A minibinder against a bacterial carbonic anhydrase domain protein

The starting design is a helical minibinder of 91 residues, set against a bacterial limiting CO2-inducible protein B/C, which contains a beta carbonic anhydrase domain. Every structure and every effect on binding described here is a computer prediction, not a measurement.

Target sequence: MKNSYLETIREYYPNANYSEILEKEVIAYLEHIGFNPDKVMTANSICSDDINAMQFPISDSGLLGPFYLGGLDGFPFTGLTGVQAFAHHMPEEGALLIYYGPHIGITEEGEIGKVVRDGQDHESNCCGAAQAALAKINDQPQELSLLDYQEDTIVQLFQKNKIRIEDEPYPIQEATEVMFEAIQERIHLLITKSKDEFVGKYLILIGSIFINVDEGAASCIAYKEFQTTNLYTNEVTDHLEGFVTYLAKNNLG

Starting design: SSLKEKLAEQLDELSGGNIAKALQIALDAYDSIEFAGFSQESLDALRDAILELADEVSREDFEEKFDDPEFLEHYMEAAKEYIEELREEAS

The two are predicted to dock like this:
């Protein structure tokens, strides 16, 4: 029995769906819950790998931006100054949207952590930075160096979680979960530290695993966080279940 | 310290001698290595290298680095605030 590519992806990420559908429906859902897309400024914290620009072209969404906060595997390497600079671009009476997460390749044959890129006749690592860090997970700690500090940061994060990662049948999948948690925690911390810099009312956070696919196939996203914060009251609303319900009623039925 | 000198040398190399680019790299790295839990000795060395760059940098250096004038103004304001926090930590 032969799985579709989406079914193959769902063996690793059961809630994954096609990125094109999800990106369009995020905009529709934001309108549904009362946001004006013309007043939503975006930033992303996604990996700088060129494959993501091709497979997740959020800039075509009709929203303002994007600003780029991320670096290798989506960690927000622009730090506090990046988030604070972005906060000053909030539209009056509008919202800031930060979408973020690590990425991972899954081939049509079902191999996780790899992808066949445009123009290649073979697989390559994806995320490459995460795979490189995983290869170093048992190395001795190194003295701080700035020459590859983004990669060294990922190595440090994986080494702190070595047992968790190595205990899984697919270490790269668990390492990607570690990255998601690190990115999420850092994004939330940066926002907290920058609260006085935000001039508007709403912040929207959408956290995901971005799933790269072989050339010519439809890429996927597995959403893990969708929340809004009223910056004046600190009220946080979790929209993830509502969004999933919205998708089911409007696209599958 | 010898680690501070190593990091300063690396910043000059990575930035191609552009002080604003060196400062941007260093501030970005500091946030990341602090979060990832590198040693306090490492953080102190990088902070000291940042503060030396901050004493040398000019607005003209930033204008050569950034294309968007509005983003530049907000970045410089954010960077100045962060540098002042680092200065307070050093004192």
């Amino acid at each position: 029995m032969k799985n579709s590519y989406l079914e193959t992806i769902r063996e690793y990420y059961p809630n994954a769906n096609y990125s094109e559908i999800l990106e369009k429906e995020v905009i529709a859902y934001l309108e549904h819950i009362g946001f004006n897309p013309d007043k939503v400024m975006t930033a992303n914290s996604i990996c700088s790998d060129d494959i993501n620009a091709m497979q997740f072209p959020i800039s075509d969404s009709g929203l303002l931006g994007p600003f780029y906060l991320g670096g290798l595997d989506g960690f927000p390497f622009t730090g506090l100054t990046g988030v604070q600079a972005f906060a000053h671009h909030m539209p009056e009476e509008g919202a800031l949207l930060i979408y973020y997460g690590p990425h991972i390749g899954i081939t049509e044959e079902g191999e996780i952590g790899k992808v066949v890129r445009d123009g290649q006749d073979h697989e390559s690592n994806c995320c490459g930075a995460a795979q490189a860090a995983l290869a170093k997970i048992n190395d001795q700690p190194q003295e701080l160096s700035l020459l590859d500090y983004q990669e060294d940061t990922i190595v440090q994060l994986f080494q702190k979680n070595k047992i968790r990662i190595e205990d899984e049948p697919y270490p790269i999948q668990e390492a990607t979960e570690v990255m998601f948690e690190a990115i999420q925690e850092r994004i939330h911390l940066l926002i907290t530290k920058s609260k006085d810099e935000f001039v508007g009312k709403y912040l929207i956070l959408i956290g995901s695993i971005f799933i790269n696919v072989d050339e010519g196939a439809a890429s996927c996203i597995a959403y893990k966080e969708f929340q809004t914060t009223n910056l004046y009251t600190n009220e946080v609303t979790d929209h993830l279940e509502g969004f999933v319900t919205y998708l089911a009623k409007n696209n599958l039925g | 310290s010898s680690l501070k000198e190593k990091l300063a040398e690396q910043l000059d190399e990575l930035s191609g001698g552009n002080i604003a680019k060196a400062l941007q790299i260093a501030l970005d790295a500091y946030d990341s290595i602090e979060f990832a839990g590198f040693s306090q000795e490492s953080l102190d060395a990088l902070r000291d290298a940042i503060l030396e760059l901050a004493d040398e940098v000019s607005r003209e250096d930033f204008e050569e680095k950034f294309d968007d004038p509005e983003f530049l103004e907000h970045y410089m304001e954010a960077a100045k605030e962060y540098i002042e926090e680092l200065r307070e930590e050093a004192s």

The binder's helix 1 runs along the target loop from E143 to L147, with help from helix 3. Helix 2 and the loop after it lie across the middle of the site, against the target's F75, F77, Y149, Q156 and R186. Helix 5 rests on the target helix that begins at L80. Each design is compared with the parent sequence, meaning the best one so far.

Design 1. We begin with L3P and L14Y in helix 1, F35D in helix 2 and F38M in the following loop, and the predicted effect is strongly negative. In the parent, L3 and L14 touch the target's E143 to L147 loop, F35 meets target F75 and R186, and F38 meets target L144 and Q156. The variant cannot be placed reliably. Proline can disturb a helix and aspartate brings charge to a partly greasy patch, but we cannot single out either.

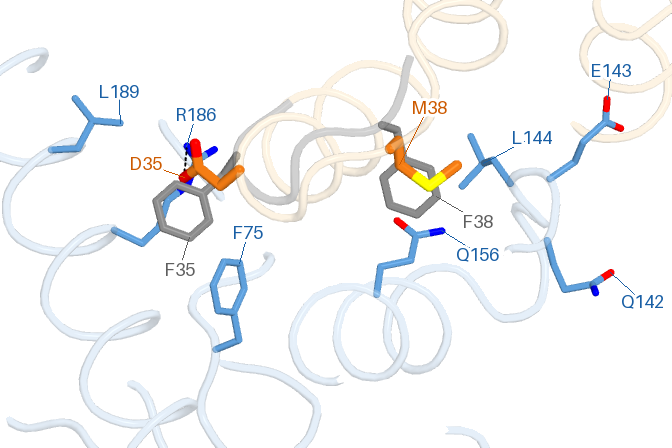
F35D and F38M near target F75, L144, Q156 and R186, with old side chains gray, new ones orange and target residues blue. The close-ups each come from a single predicted structure, whose polar contacts are dashed; only those that persist from model to model count as bonds in the text.

Design 2. Y75W, in helix 5, is predicted to be tolerated, with no real change. Tyrosine leans on target T81, and tryptophan keeps that contact while adding a hydrogen bond to it. Either ring seems to serve, and the parent stays.

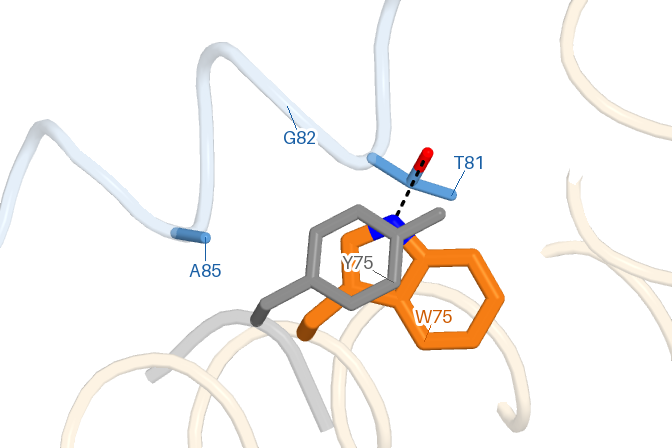
Y75W beside target T81, G82 and A85.

Design 3. With I33F, in helix 2, the binder comes out ahead in the prediction. Isoleucine reaches only target L144, whereas phenylalanine spans L144 and Y149. Helix 1 gives up some contact with target E143 to S145, but the longer hydrophobic side chain probably compensates by filling the space between the leucine and the tyrosine. I33F joins the parent sequence.

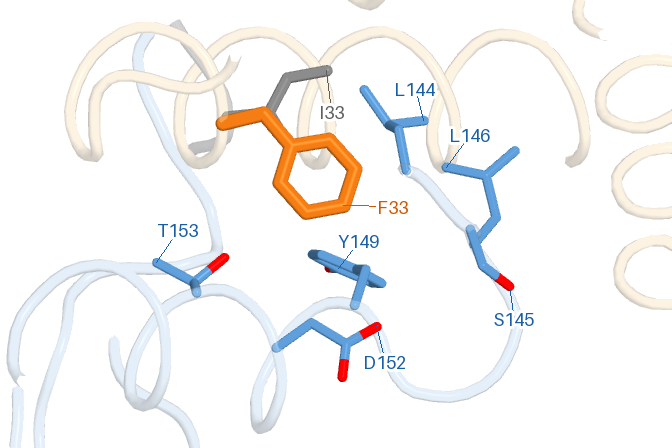
I33F among target L144, L146, Y149 and T153.

Design 4. The combination of L11R and L14F in helix 1, A29L in helix 2 and S42M in helix 3 is heavily disfavored by the calculation. In the parent, both leucines cover target L146, A29 sits against target Y149 and S42 against target L144. No dependable complex emerges. Charge beside L146 or crowding from the larger side chains could be responsible, and all are dropped.

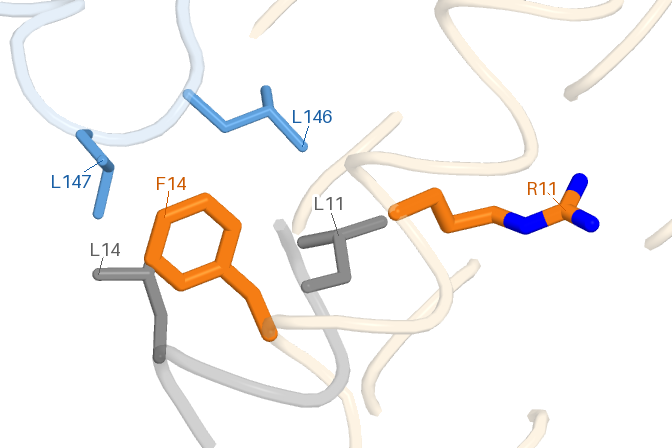
L14F and L11R next to target L146 and L147.

Design 5. For S42D, in helix 3, the predicted effect is neutral. Aspartate touches target L144 just as serine does. A charge is accepted beside this leucine, which suggests a partly exposed position. The parent keeps serine.

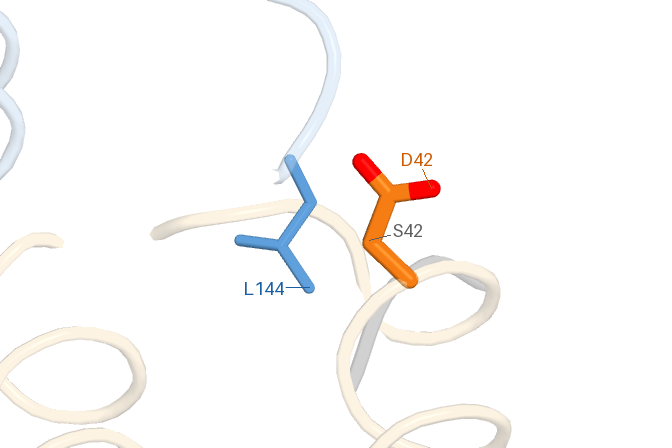
S42D beside target L144.

Design 6. Q10E, in helix 1, comes out level in the prediction. Glutamine hydrogen bonds to target S145 and to the backbone of L146, and lies against L147. Glutamate has nearly the same shape, can also accept hydrogen bonds, and preserves these interactions. The parent is unchanged.

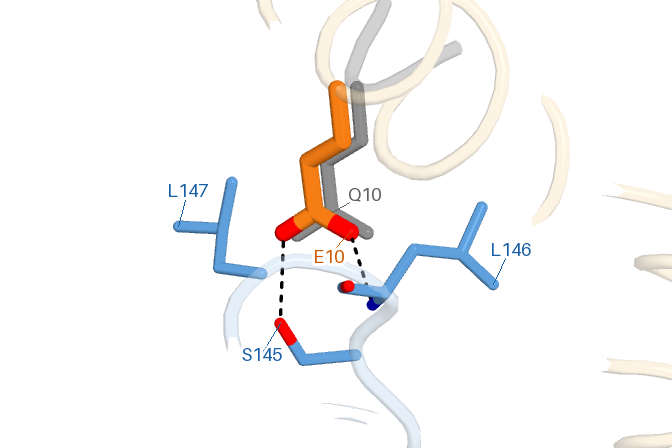
Q10E along target S145, L146 and L147.

Design 7. The calculation neither favors nor disfavors S32A, in helix 2. Serine and alanine both rest against target F77, so the hydroxyl appears dispensable next to this ring. We stay with the same parent.

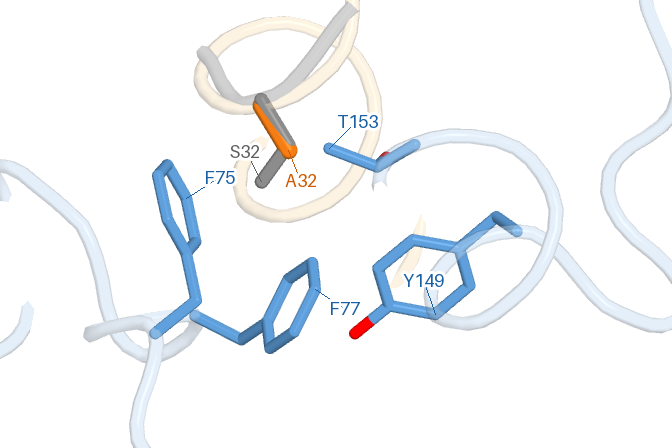
S32A near target F77, Y149 and T153.

Design 8. Q10L, back in helix 1, is predicted to be severely damaging, and the binder no longer has a credible placement. Leucine might seem a natural partner for target L146 and L147, but it cannot make glutamine's hydrogen bonds to S145 and the loop backbone. Since glutamate keeps those bonds and is tolerated, we can infer that they help hold the loop. Glutamine stays.

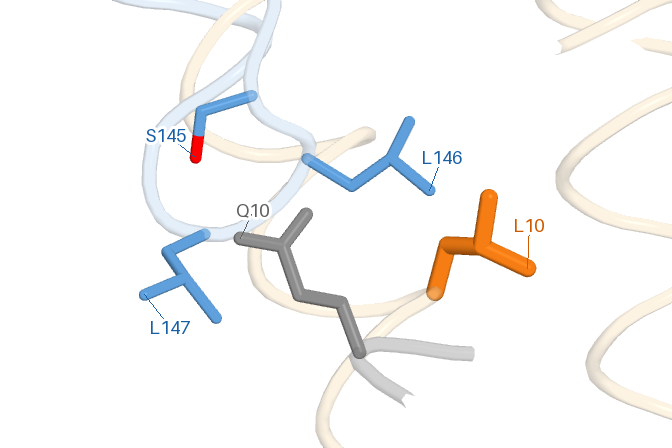
Q10L near target S145, L146 and L147, with the variant laid onto the parent's pose.

Design 9. Here we have L7F and L11I in helix 1, D31Y in helix 2 and A79I in helix 5, and the design comes out far behind in the prediction. The helix 1 replacements keep their contacts with the target's loop leucines, and position 79 only grazes target T81 either way. D31, however, has a salt bridge to target R186 and a hydrogen bond to the backbone of target L80, and tyrosine loses both. That is the likeliest cause, though D31Y is not tested alone. The set is discarded.

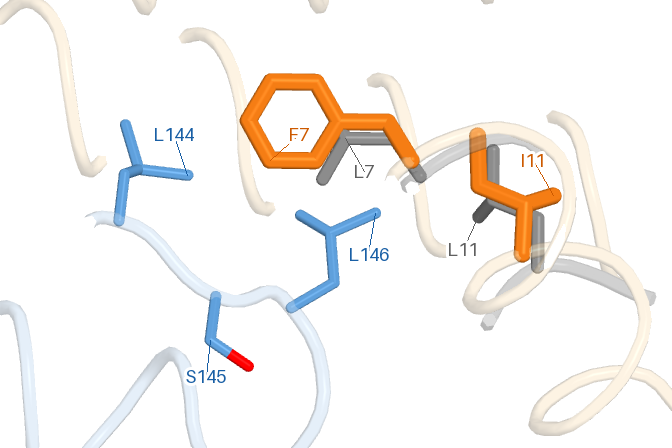
L7F and L11I against target L144, S145 and L146.

Design 10. F33M, in helix 2, is predicted to be tolerated, about equal to the parent. Methionine spans target L144 and Y149 as phenylalanine does, so the gain over isoleucine probably comes from hydrophobic reach and does not need a ring. Phenylalanine is retained.

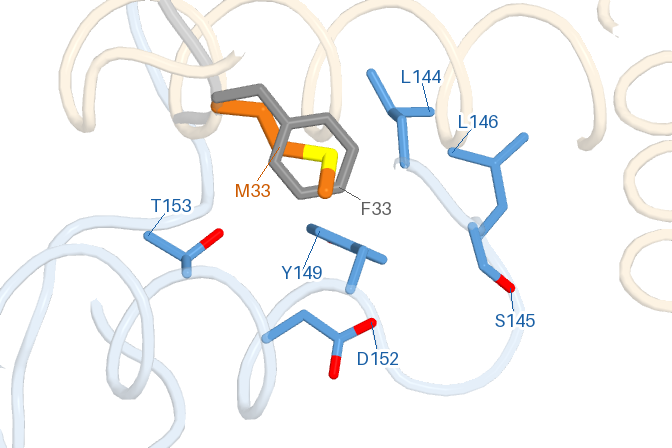
F33M among target L144, L146, Y149 and T153.

Design 11. A36Q, at the end of helix 2, has a large negative predicted effect. Alanine nestles against target Q156 and L157, with its backbone hydrogen bonded to target K160. Glutamine keeps that bond but trades the close packing for contact with target T153, and the backbone bond to Q156 shifts from binder G37 to position 36. The spot is probably too tight for a long polar side chain, and alanine remains.

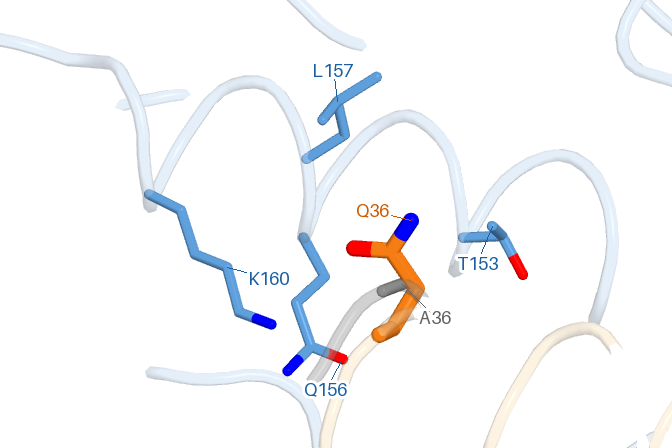
A36Q facing target T153, Q156, L157 and K160.

Design 12. D28N and F35Q in helix 2, S42V in helix 3 and A78S in helix 5 are together strongly disfavored by the calculation. Asparagine gains a hydrogen bond to the backbone of target F77, serine gains one to target Q84, and valine still touches target L144. Q35 bonds to the backbone of target A182 but loses phenylalanine's contact with L157 and E185. Elsewhere, binder Q10 loses its bond to target S145, which may matter, although we cannot trace this to one mutation. None is kept.

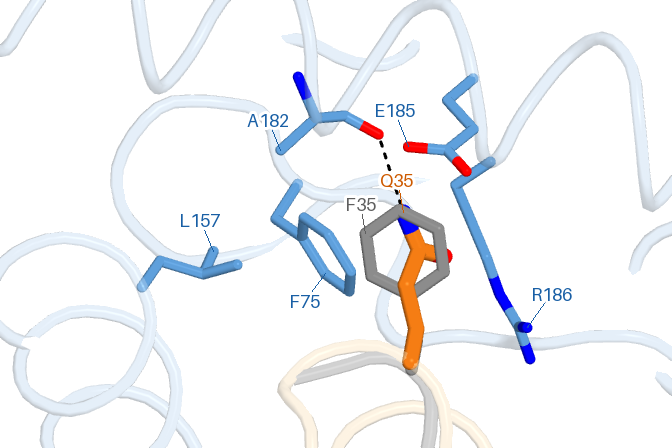
F35Q near target F75, L157, A182, E185 and R186.

Design 13. F35A, in helix 2, comes out even with the parent in the prediction. Phenylalanine touches target F75, L157, A182, E185 and R186, while alanine keeps only F75 and R186. The contacts do not explain why this costs so little, but loss of the ring alone is evidently a poor explanation for designs 1 and 12. The parent keeps F35.

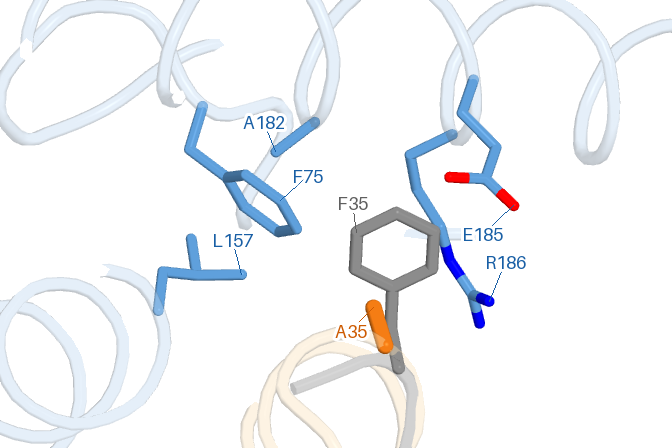
F35A near target F75, L157, A182, E185 and R186.

Design 14. Combining L7N in helix 1, G37P and F38S in the loop after helix 2, and A78N in helix 5 is predicted to be very damaging. In the parent, L7 and F38 both cover target L144, the G37 backbone bonds to target Q156, and A78 fits against target T81 and Q84. The variant finds no trustworthy fit. Lost hydrophobic cover and a loop stiffened by proline are both plausible reasons, and the parent stands.

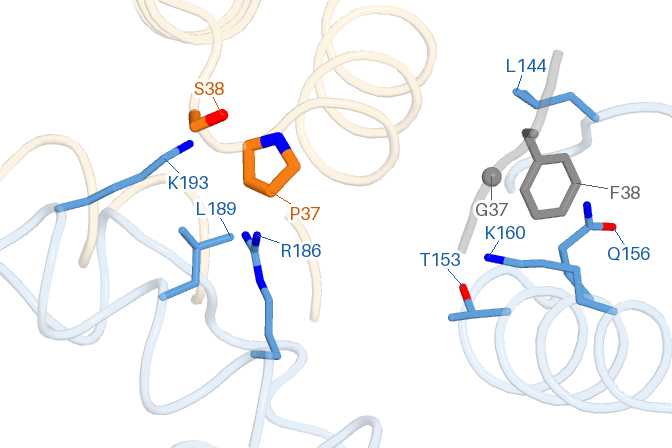
F38S and G37P near target L144, Q156 and K160, with the variant laid onto the parent's pose.

Design 15. With K6Q and Q10Y in helix 1, L43F in helix 3 and A79S in helix 5, the predicted effect is sharply negative, and the model cannot settle on a complex. L43 and A79 hardly reach the target in the parent, but K6 forms a salt bridge with target E143 and Q10 bonds to the same loop. Design 8 makes Q10Y a suspect, without clearing the others. Nothing carries forward.

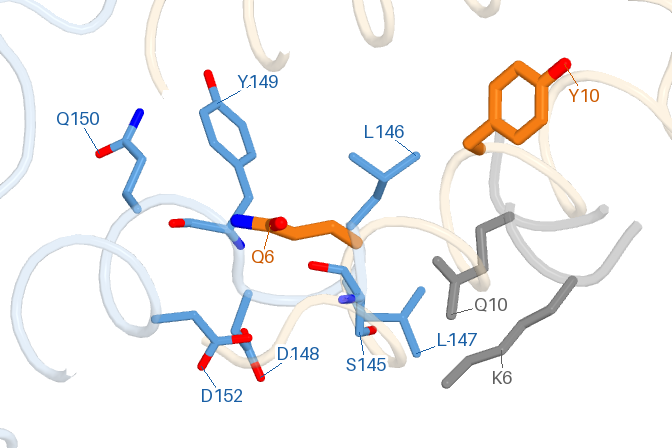
Q10Y and K6Q near target S145, L146 and L147, with the variant laid onto the parent's pose.

Design 16. S42Q, in helix 3, is predicted to be tolerated but brings no gain. Glutamine keeps serine's contact with target L144 and adds a hydrogen bond to the backbone of target Q142. A bond at an exposed edge may do little more than replace one to water. The parent is unchanged.

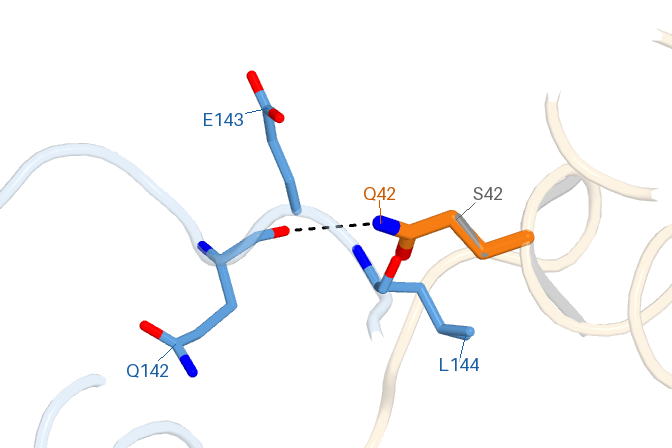
S42Q beside target Q142, E143 and L144.

Design 17. Q10E in helix 1, D28N and S32A in helix 2 and S42D in helix 3 are together favored by the calculation. E10 keeps the hydrogen bonds to the target loop, and D42 stays on target L144. N28 settles against target F77 and T78, which aspartate only brushes, and A32 adds target T153 to its contact with F77. Binder L3 and K6 also regain contacts with the loop. Q10E, S32A and S42D are each neutral alone, and D28N is never isolated, so the credit goes to the combination, which becomes the parent sequence.

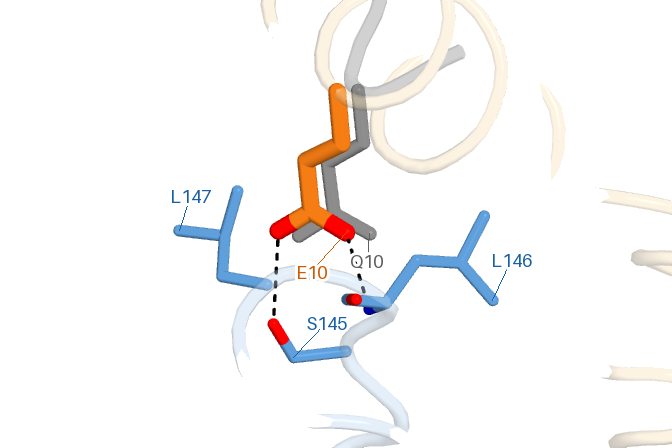
Q10E against target S145, L146 and L147.

The best design overall therefore carries Q10E, D28N, S32A, I33F and S42D. It comes out far ahead of the start in the prediction, and its interface is modelled with confidence.

Final design: SSLKEKLAEELDELSGGNIAKALQIALNAYDAFEFAGFSQEDLDALRDAILELADEVSREDFEEKFDDPEFLEHYMEAAKEYIEELREEAS

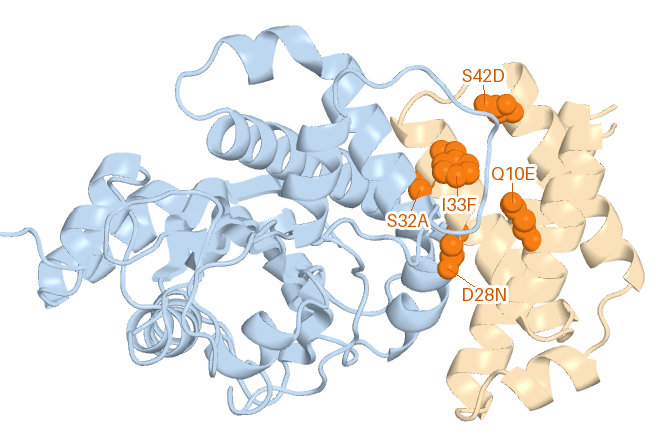
The final complex, with the target pale blue, the binder pale orange and side chains that differ from the start as orange spheres.

So what does this target want from a binder? The predictions favor a grip on its E143 to L147 loop that is both greasy and polar. Binder L7, L11, L14, F38 and L46 cover the loop's leucines, while glutamine or glutamate at position 10 supplies hydrogen bonds. Position 33 does best with a long hydrophobic side chain, phenylalanine or methionine, that reaches target Y149, and position 36 is best left as alanine. D31, paired with target R186, looks worth keeping, though that evidence comes from combined mutations.

There is more freedom elsewhere: serine or alanine at binder position 32, phenylalanine or alanine at 35, serine, aspartate or glutamine at 42, and tyrosine or tryptophan at 75. The predictions argue against trading the hydrogen bonds at position 10 for a hydrophobic side chain, against crowding position 36, and against assuming that an extra hydrogen bond makes a better design.